The surface covered by the binder on the target, a DtxR family iron-dependent repressor from Eubacteriales, was largely helical, a patch of leucine, alanine and aromatic side chains with charged residues among them and a loop at one side. The binder was a helical miniprotein of 64 residues. All structures were generated by a model, and every effect on binding was predicted from them rather than measured.

Target sequence: MDNNTITPSLENYLKTIYLLHKADSSVRLIDIAERMSVSKPSANRAVAELSEKGFVEHEKFGPIRLTDQGIATAQKLLAKFDTIKRFLMNVLKLSEALAVSEACVLEHTIQDVTLNQMAALI

Starting binder sequence: SELEFKIEEAKRIVEVLKNIVQDLEDAEGEFEGDDGIEQRKKLRNKKKALIKAEKELEELLAQQ

In silico complex, binder last:
């Protein structure tokens, strides 16, 4: 398994860090913990693992920054979510609330072939 | 489409900022005096970022 494969939990952390950076240029560990509704030690462990895998850089007691790999991966994950959500809403005619709920689960497990077929039908 | 993707991303950024602003507003009364100065500055900065993000979303929606 290569260094670009991360768990669903870490995927959610990476997407959150990306969106926080887009919303504000300075992202600290406490910001992530608050947004994810987790303890600061739990957020720290997730950030450390993302750093080890090359998705973020974390200066001691300072801000967290995304690497180019982290940005590219977060963008792919968000595009995957959007494709699933649009398919569920526009093709299957599900409510937005249900489509969001289902897409949040499916985005972590869906295979590329399935996603590509979804995208083709939108 | 590329435009539809940009719109969805802009919506998510607005939502993140709205939640941060709401959390800061809910906590505002908990920090009075000197401690409240830093929290008001943070709130002001996040409100400015929210206005910018909402403007960007509005501009994208106008392209549809």
């Amino acid at each position: 398994m290569d260094n670009n494969t991360i768990t669903p939990s870490l995927e959610n952390y990476l997407k959150t860090i990306y969106l926080l950076h887009k919303a504000d240029s300075s992202v600290r560990l406490i910001d992530i913990a608050e947004r994810m509704s987790v303890s600061k030690p739990s957020a720290n462990r997730a950030v450390a693992e993302l750093s080890e895998k090359g998705f973020v850089e974390h200066e001691k007691f300072g801000p967290i920054r995304l690497t180019d790999q982290g940005i590219a991966t977060a963008q792919k994950l968000l595009a995957k979510f959007d494709t699933i959500k649009r398919f569920l809403m526009n093709v299957l005619k599900l409510s937005e609330a249900l489509a969001v709920s289902e897409a949040c689960v499916l985005e972590h497990t869906i295979q590329d072939v399935t996603l590509n077929q979804m995208a083709a039908l939108i | 489409s590329e435009l539809e993707f940009k719109i969805e991303e802009a919506k998510r950024i607005v939502e993140v900022l709205k939640n941060i602003v709401q959390d800061l507003e809910d906590a505002e009364g908990e920090f009075e005096g000197d401690d409240g100065i830093e929290q008001r500055k943070k709130l002001r900065n996040k409100k400015k970022a929210l206005i910018k993000a909402e403007k960007e979303l509005e501009e994208l929606l106008a392209q549809q």

The binder's first helix supplied most of the initial contacts, while its second reached Asp24 in the target's loop. Each design was made from, and compared with, the best one so far, termed the reference.

Changing Phe5 to Arg, Arg12 to Gly and Ala49 to Asp was predicted to diminish binding greatly. In the first helix, Phe5 had rested on target Ala79, and Arg12 on target Leu19, Leu78 and Phe81; Ala49, in the second, had grazed target Ala23. The design could not be placed reliably, perhaps because glycine both removed packing and destabilised the helix.

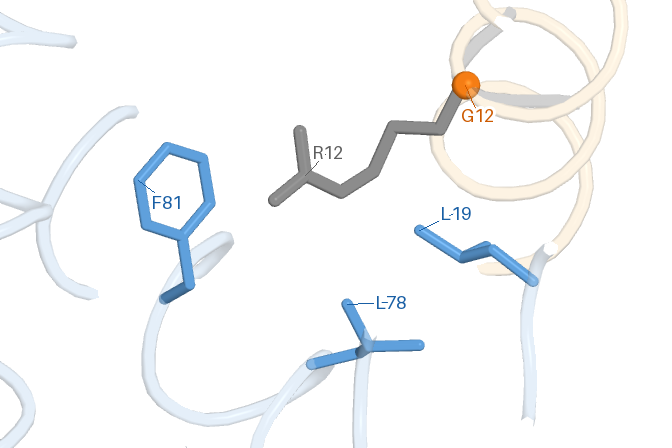
Arg12 to Gly, overlaid on the reference pose near target Leu19, Leu78 and Phe81, with the old side chain gray, the new orange and target residues blue. Here and below, any dashes link polar atoms that lie close in one sampled model; only those that persist from model to model count as bonds in the text.

With Glu4 to Asp, Phe5 to Tyr and Ile13 to Met, the binder was far less likely to bind, by the model. Glu4 had formed a salt bridge with target Arg86, and Ile13 had lain against target Lys22 and Ala23. Although chemically modest, these first-helix replacements left no dependable complex from which to assign a cause.

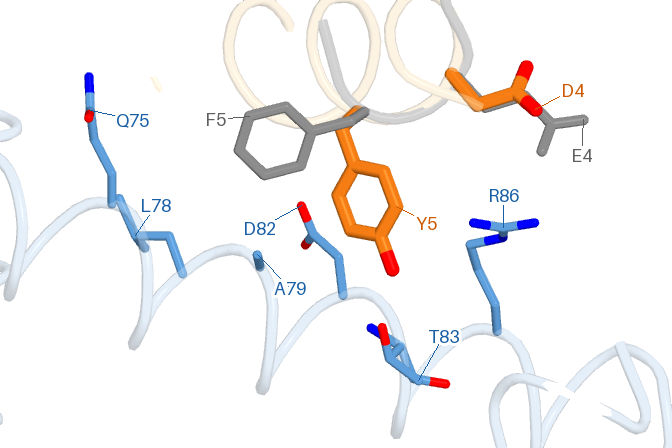
Phe5 to Tyr and Glu4 to Asp, overlaid on the reference pose near target Ala79, Asp82 and Arg86.

Pairing Phe5 to Asn with Val16 to Tyr sharply diminished predicted binding. Val16, in the first helix, had skimmed target Leu19, Leu20, Ala23 and Arg35. Tyrosine may have been too large there, or the loss of the Phe5 ring may have mattered; no settled arrangement emerged to distinguish the two.

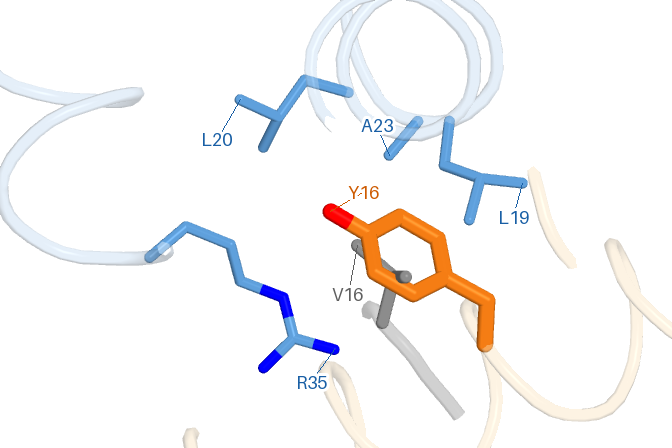
Val16 to Tyr beside target Leu19, Leu20, Ala23 and Arg35.

The single replacement Glu8 to Met was predicted to boost binding, and this design became the reference. The first-helix glutamate had pressed its negative charge against target Asp82. Methionine kept that contact and also reached target Leu78, which binder Arg12 relinquished. Relief of repulsion, together with nonpolar packing, probably explained the gain.

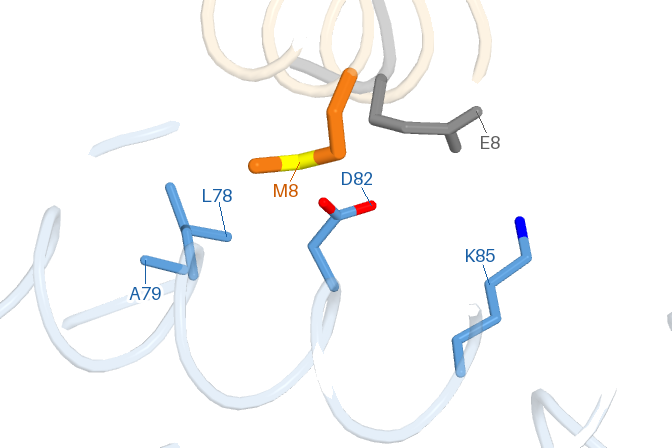
Glu8 to Met with target Leu78, Ala79, Asp82 and Lys85.

Glu4 to Val with Ile13 to Val left predicted binding essentially unchanged, and neither was retained. Val4 gave up the salt bridge to target Arg86, while Val13 still met target Lys22 and Ala23. Unless opposing effects cancelled, the bridge was dispensable and the smaller branched side chain sufficed.

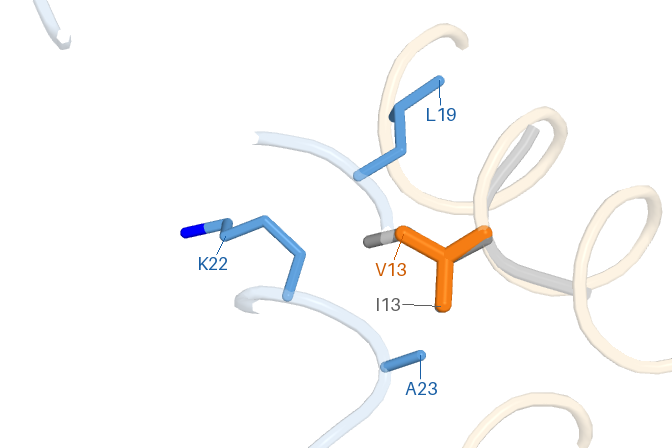
Ile13 to Val with target Leu19, Lys22 and Ala23.

Val16 to Gln made the design much less likely to bind, by the model. In the reference, valine sat against target Leu19, whereas the variant found no convincing position. This isolated replacement suggested that a longer, polar side chain suited that nonpolar spot poorly.

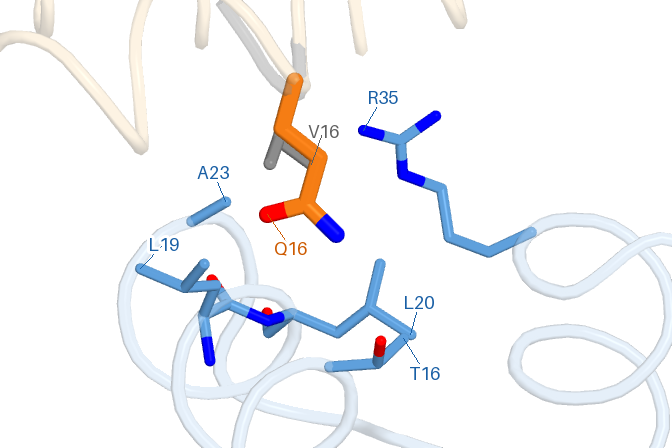
Val16 to Gln, overlaid on the reference pose near target Leu19, Leu20, Ala23 and Arg35.

The combination of Met8 to Leu, Glu9 to Tyr and Ile13 to Leu was predicted to diminish binding severely. Glu9, also in the first helix, had hydrogen-bonded to target Tyr18. Disturbing that bond or reshaping either nonpolar side chain could have been responsible, but the modelled complex was too uncertain to tell.

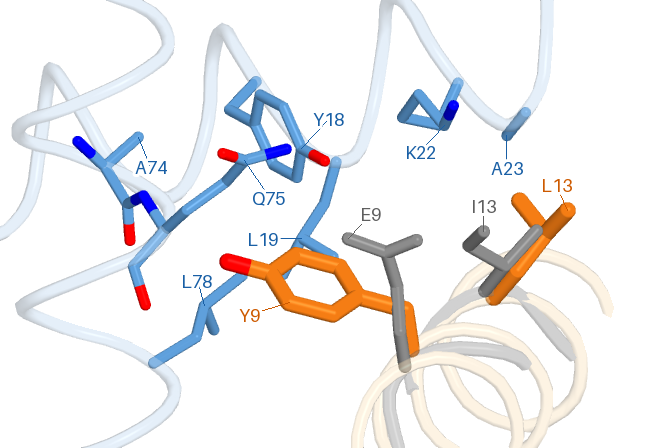
Glu9 to Tyr and Ile13 to Leu, overlaid on the reference pose near target Tyr18, Lys22 and Ala23.

A design carrying Glu9 to Gln, Ile13 to Leu and Val16 to Thr was far less likely to bind, by the model. It removed a charge near target Tyr18 and Lys22, shifted a branch point beside target Ala23, and introduced a hydroxyl where valine had met target Leu19. Without a reliable placement, these effects could not be separated.

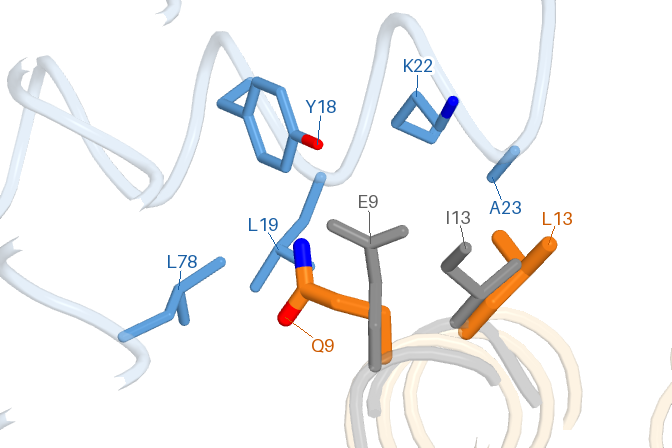
Glu9 to Gln and Ile13 to Leu, overlaid on the reference pose near target Tyr18, Leu19 and Lys22.

In the second helix, Lys46 to Tyr and Ala49 to Pro greatly diminished predicted binding. Tyrosine could not reproduce the salt bridge from Lys46 to target Asp24, and proline tends to break helices. Either might explain why the model found no clear way to seat the binder.

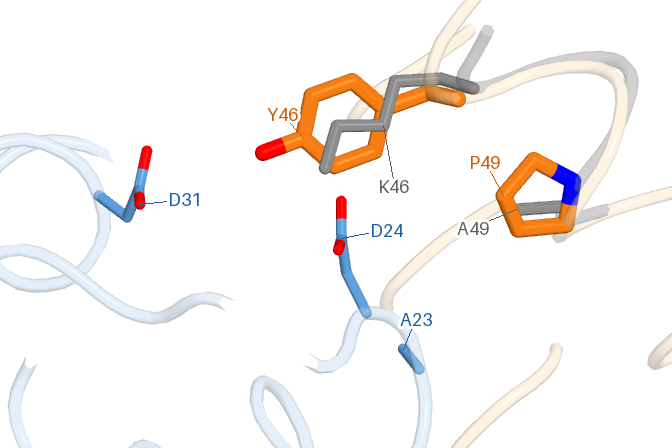
Lys46 to Tyr and Ala49 to Pro, overlaid on the reference pose near target Ala23, Asp24 and Asp31.

Arg12 to Met together with Ala49 to Leu was predicted to boost binding greatly, and both entered the reference. Arg12 had touched target Leu19 while lying near the like charge of target Lys15. Uncharged methionine nestled against target Leu19, Leu78 and Phe81, and Leu49 reached target Asp24. Either replacement may have driven the gain, which came although binder Glu4 lost its bridge to target Arg86 and binder Phe5 lost a contact with target Leu78.

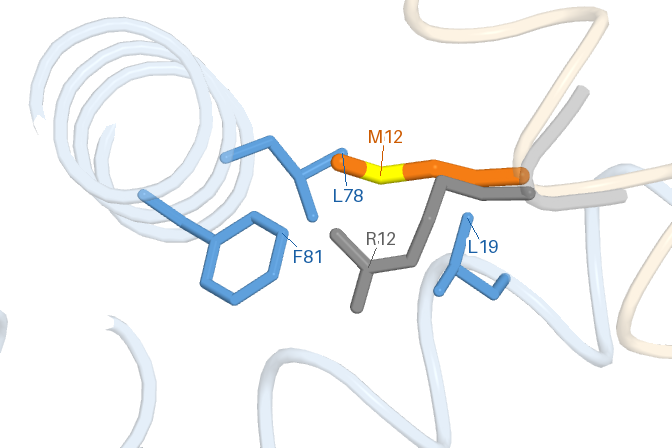
Arg12 to Met with target Leu19, Leu78 and Phe81.

After Ile13 to Trp and Asn19 to Gly, the model judged the design far less likely to bind. Its position on the target was unresolved. Tryptophan may have crowded target Lys22 and Ala23, while glycine, replacing an asparagine that only brushed target Arg35, may have loosened the first helix.

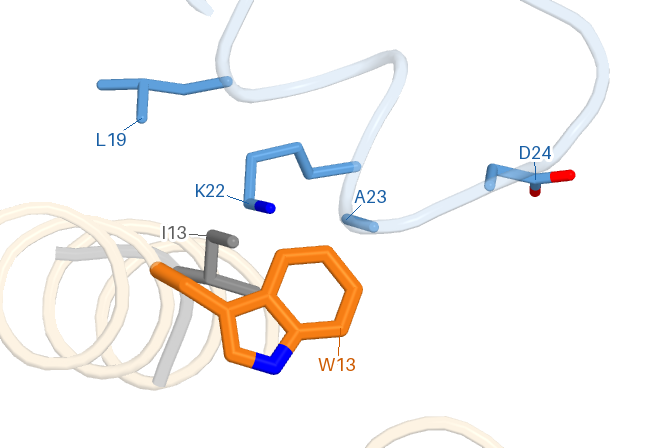
Ile13 to Trp with target Leu19, Lys22, Ala23 and Asp24.

Leu17 to Ile, alone in the first helix, was predicted to diminish binding. Both side chains lay against target Ala23, so the contacts did not explain the decline.

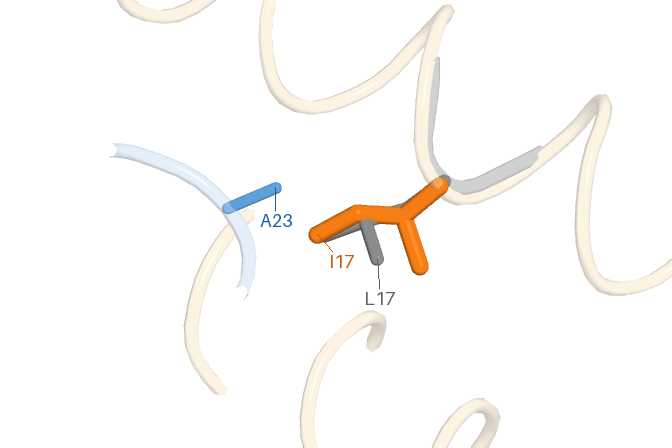
Leu17 to Ile beside target Ala23.

Combining Phe5 to Leu, Met8 to Glu and Asn19 to Phe made binding much less likely, by the model. Leu5 touched target Ala79 and Asp82 instead of Gln75 and Ala79, and Phe19 lay on target Glu34 and Arg35. Glu8 exchanged target Leu78 and Asp82 for Phe81 and a salt bridge to Lys85, while binder Glu4 regained target Arg86. These bridges apparently could not offset the costs: the methionine packing was gone, binder Glu9 lost a salt bridge to target Lys22, and binder Asp23 approached the like-charged target Glu34.

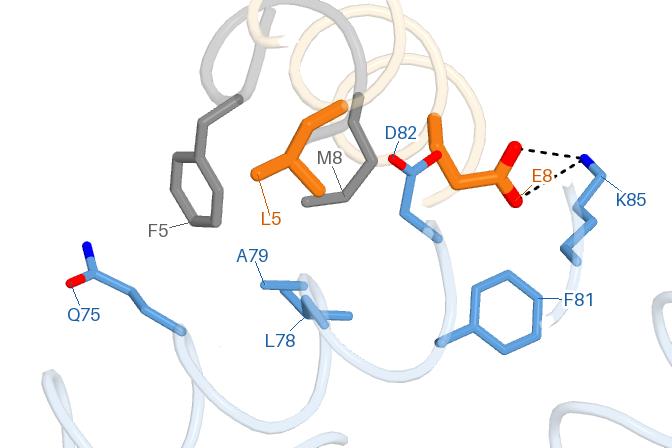
Met8 to Glu and Phe5 to Leu with target Leu78, Ala79, Phe81, Asp82 and Lys85.

Ile13 to Val, Asn19 to Asp and Asn45 to Arg were together predicted to boost binding, and all were carried forward. Asp19 turned a glancing contact with target Arg35 into a salt bridge, and Arg45, at a previously unengaged second-helix position, paired with target Asp24. Binder Glu9 and Val16 gained packing against target Lys22 and Arg35, respectively, while binder Phe5 left target Ala79. Val13 preserved the isoleucine's contacts and had appeared neutral earlier, making the new charge pairs the likelier cause.

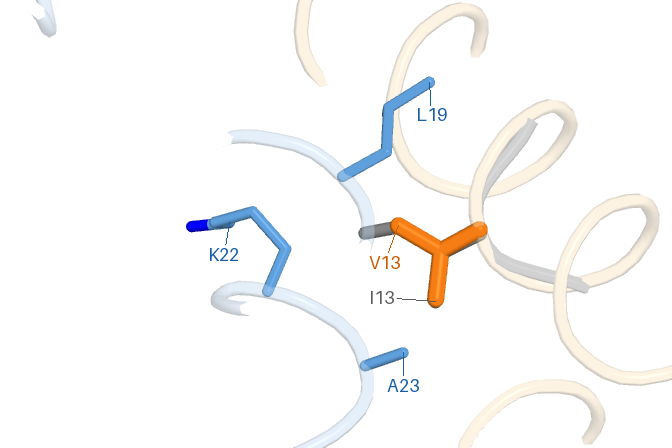
Ile13 to Val beside target Leu19, Lys22 and Ala23.

With Leu17 to Ile, Arg45 to Lys and Leu49 to Val, predicted binding diminished steeply. Ile17 still met target Ala23 and Lys45 still bridged to target Asp24, but the shorter Val49 touched Ala23 instead of Asp24, and binder Glu9 lost its packing against target Lys22. Ile17 had been unfavorable alone and probably contributed; the share of the others was unclear.

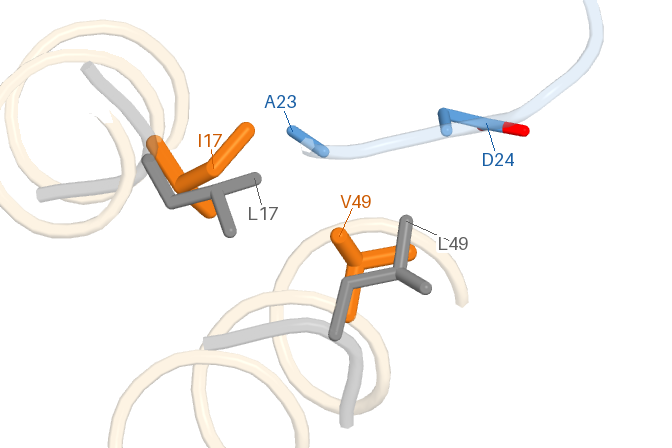
Leu49 to Val and Leu17 to Ile with target Ala23 and Asp24.

Lys6 to Asp left the design about as likely to bind, by the model, and the reference stood. Neither side chain at this first-helix position engaged the target consistently, which probably explained why reversing the charge mattered little.

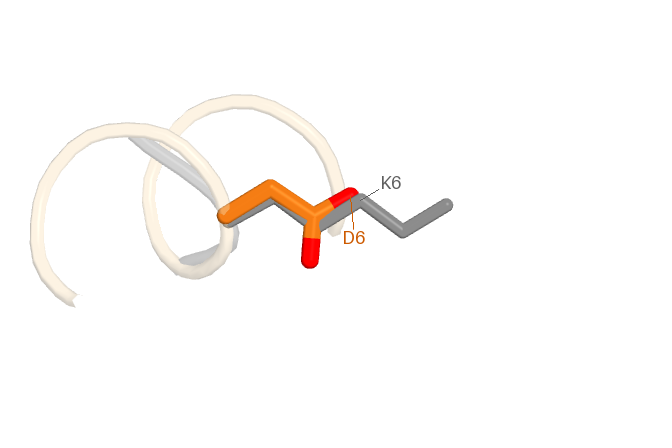
Lys6 to Asp, with no target residue near enough to be drawn.

The best design overall therefore carried Glu8 to Met, Arg12 to Met, Ile13 to Val, Asn19 to Asp, Asn45 to Arg and Ala49 to Leu. By the model, it was far more likely to bind than the starting binder, and its interface was predicted with confidence.

Final binder sequence: SELEFKIMEAKMVVEVLKDIVQDLEDAEGEFEGDDGIEQRKKLRRKKKLLIKAEKELEELLAQQ

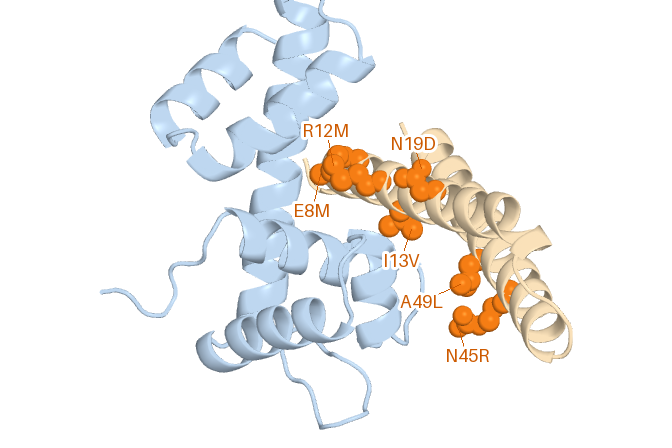
The whole final complex, with the target pale blue, the binder pale orange and side chains that differ from the start as orange spheres.

The predictions favored a nonpolar centre on the binder's first helix: flexible, uncharged methionines at positions 8 and 12 over target Leu19, Leu78 and Phe81, valine or isoleucine at binder position 13, valine at 16 and leucine at 17. Phe5 was retained, although never tested alone. Around this centre they favored complementary charges, with binder Glu9 facing target Tyr18 and Lys22, binder Asp19 facing target Arg35, and binder Lys42 facing target Glu34. Binder Arg45 and Lys46 paired with target Asp24, with binder Leu49 alongside. The predictions argued against like charges near target Asp82 or Lys15, glutamine at binder position 16 and isoleucine at 17. Less directly, through combined replacements, they also argued against bulky rings at 13 or 16 and against glycine or proline within the helices.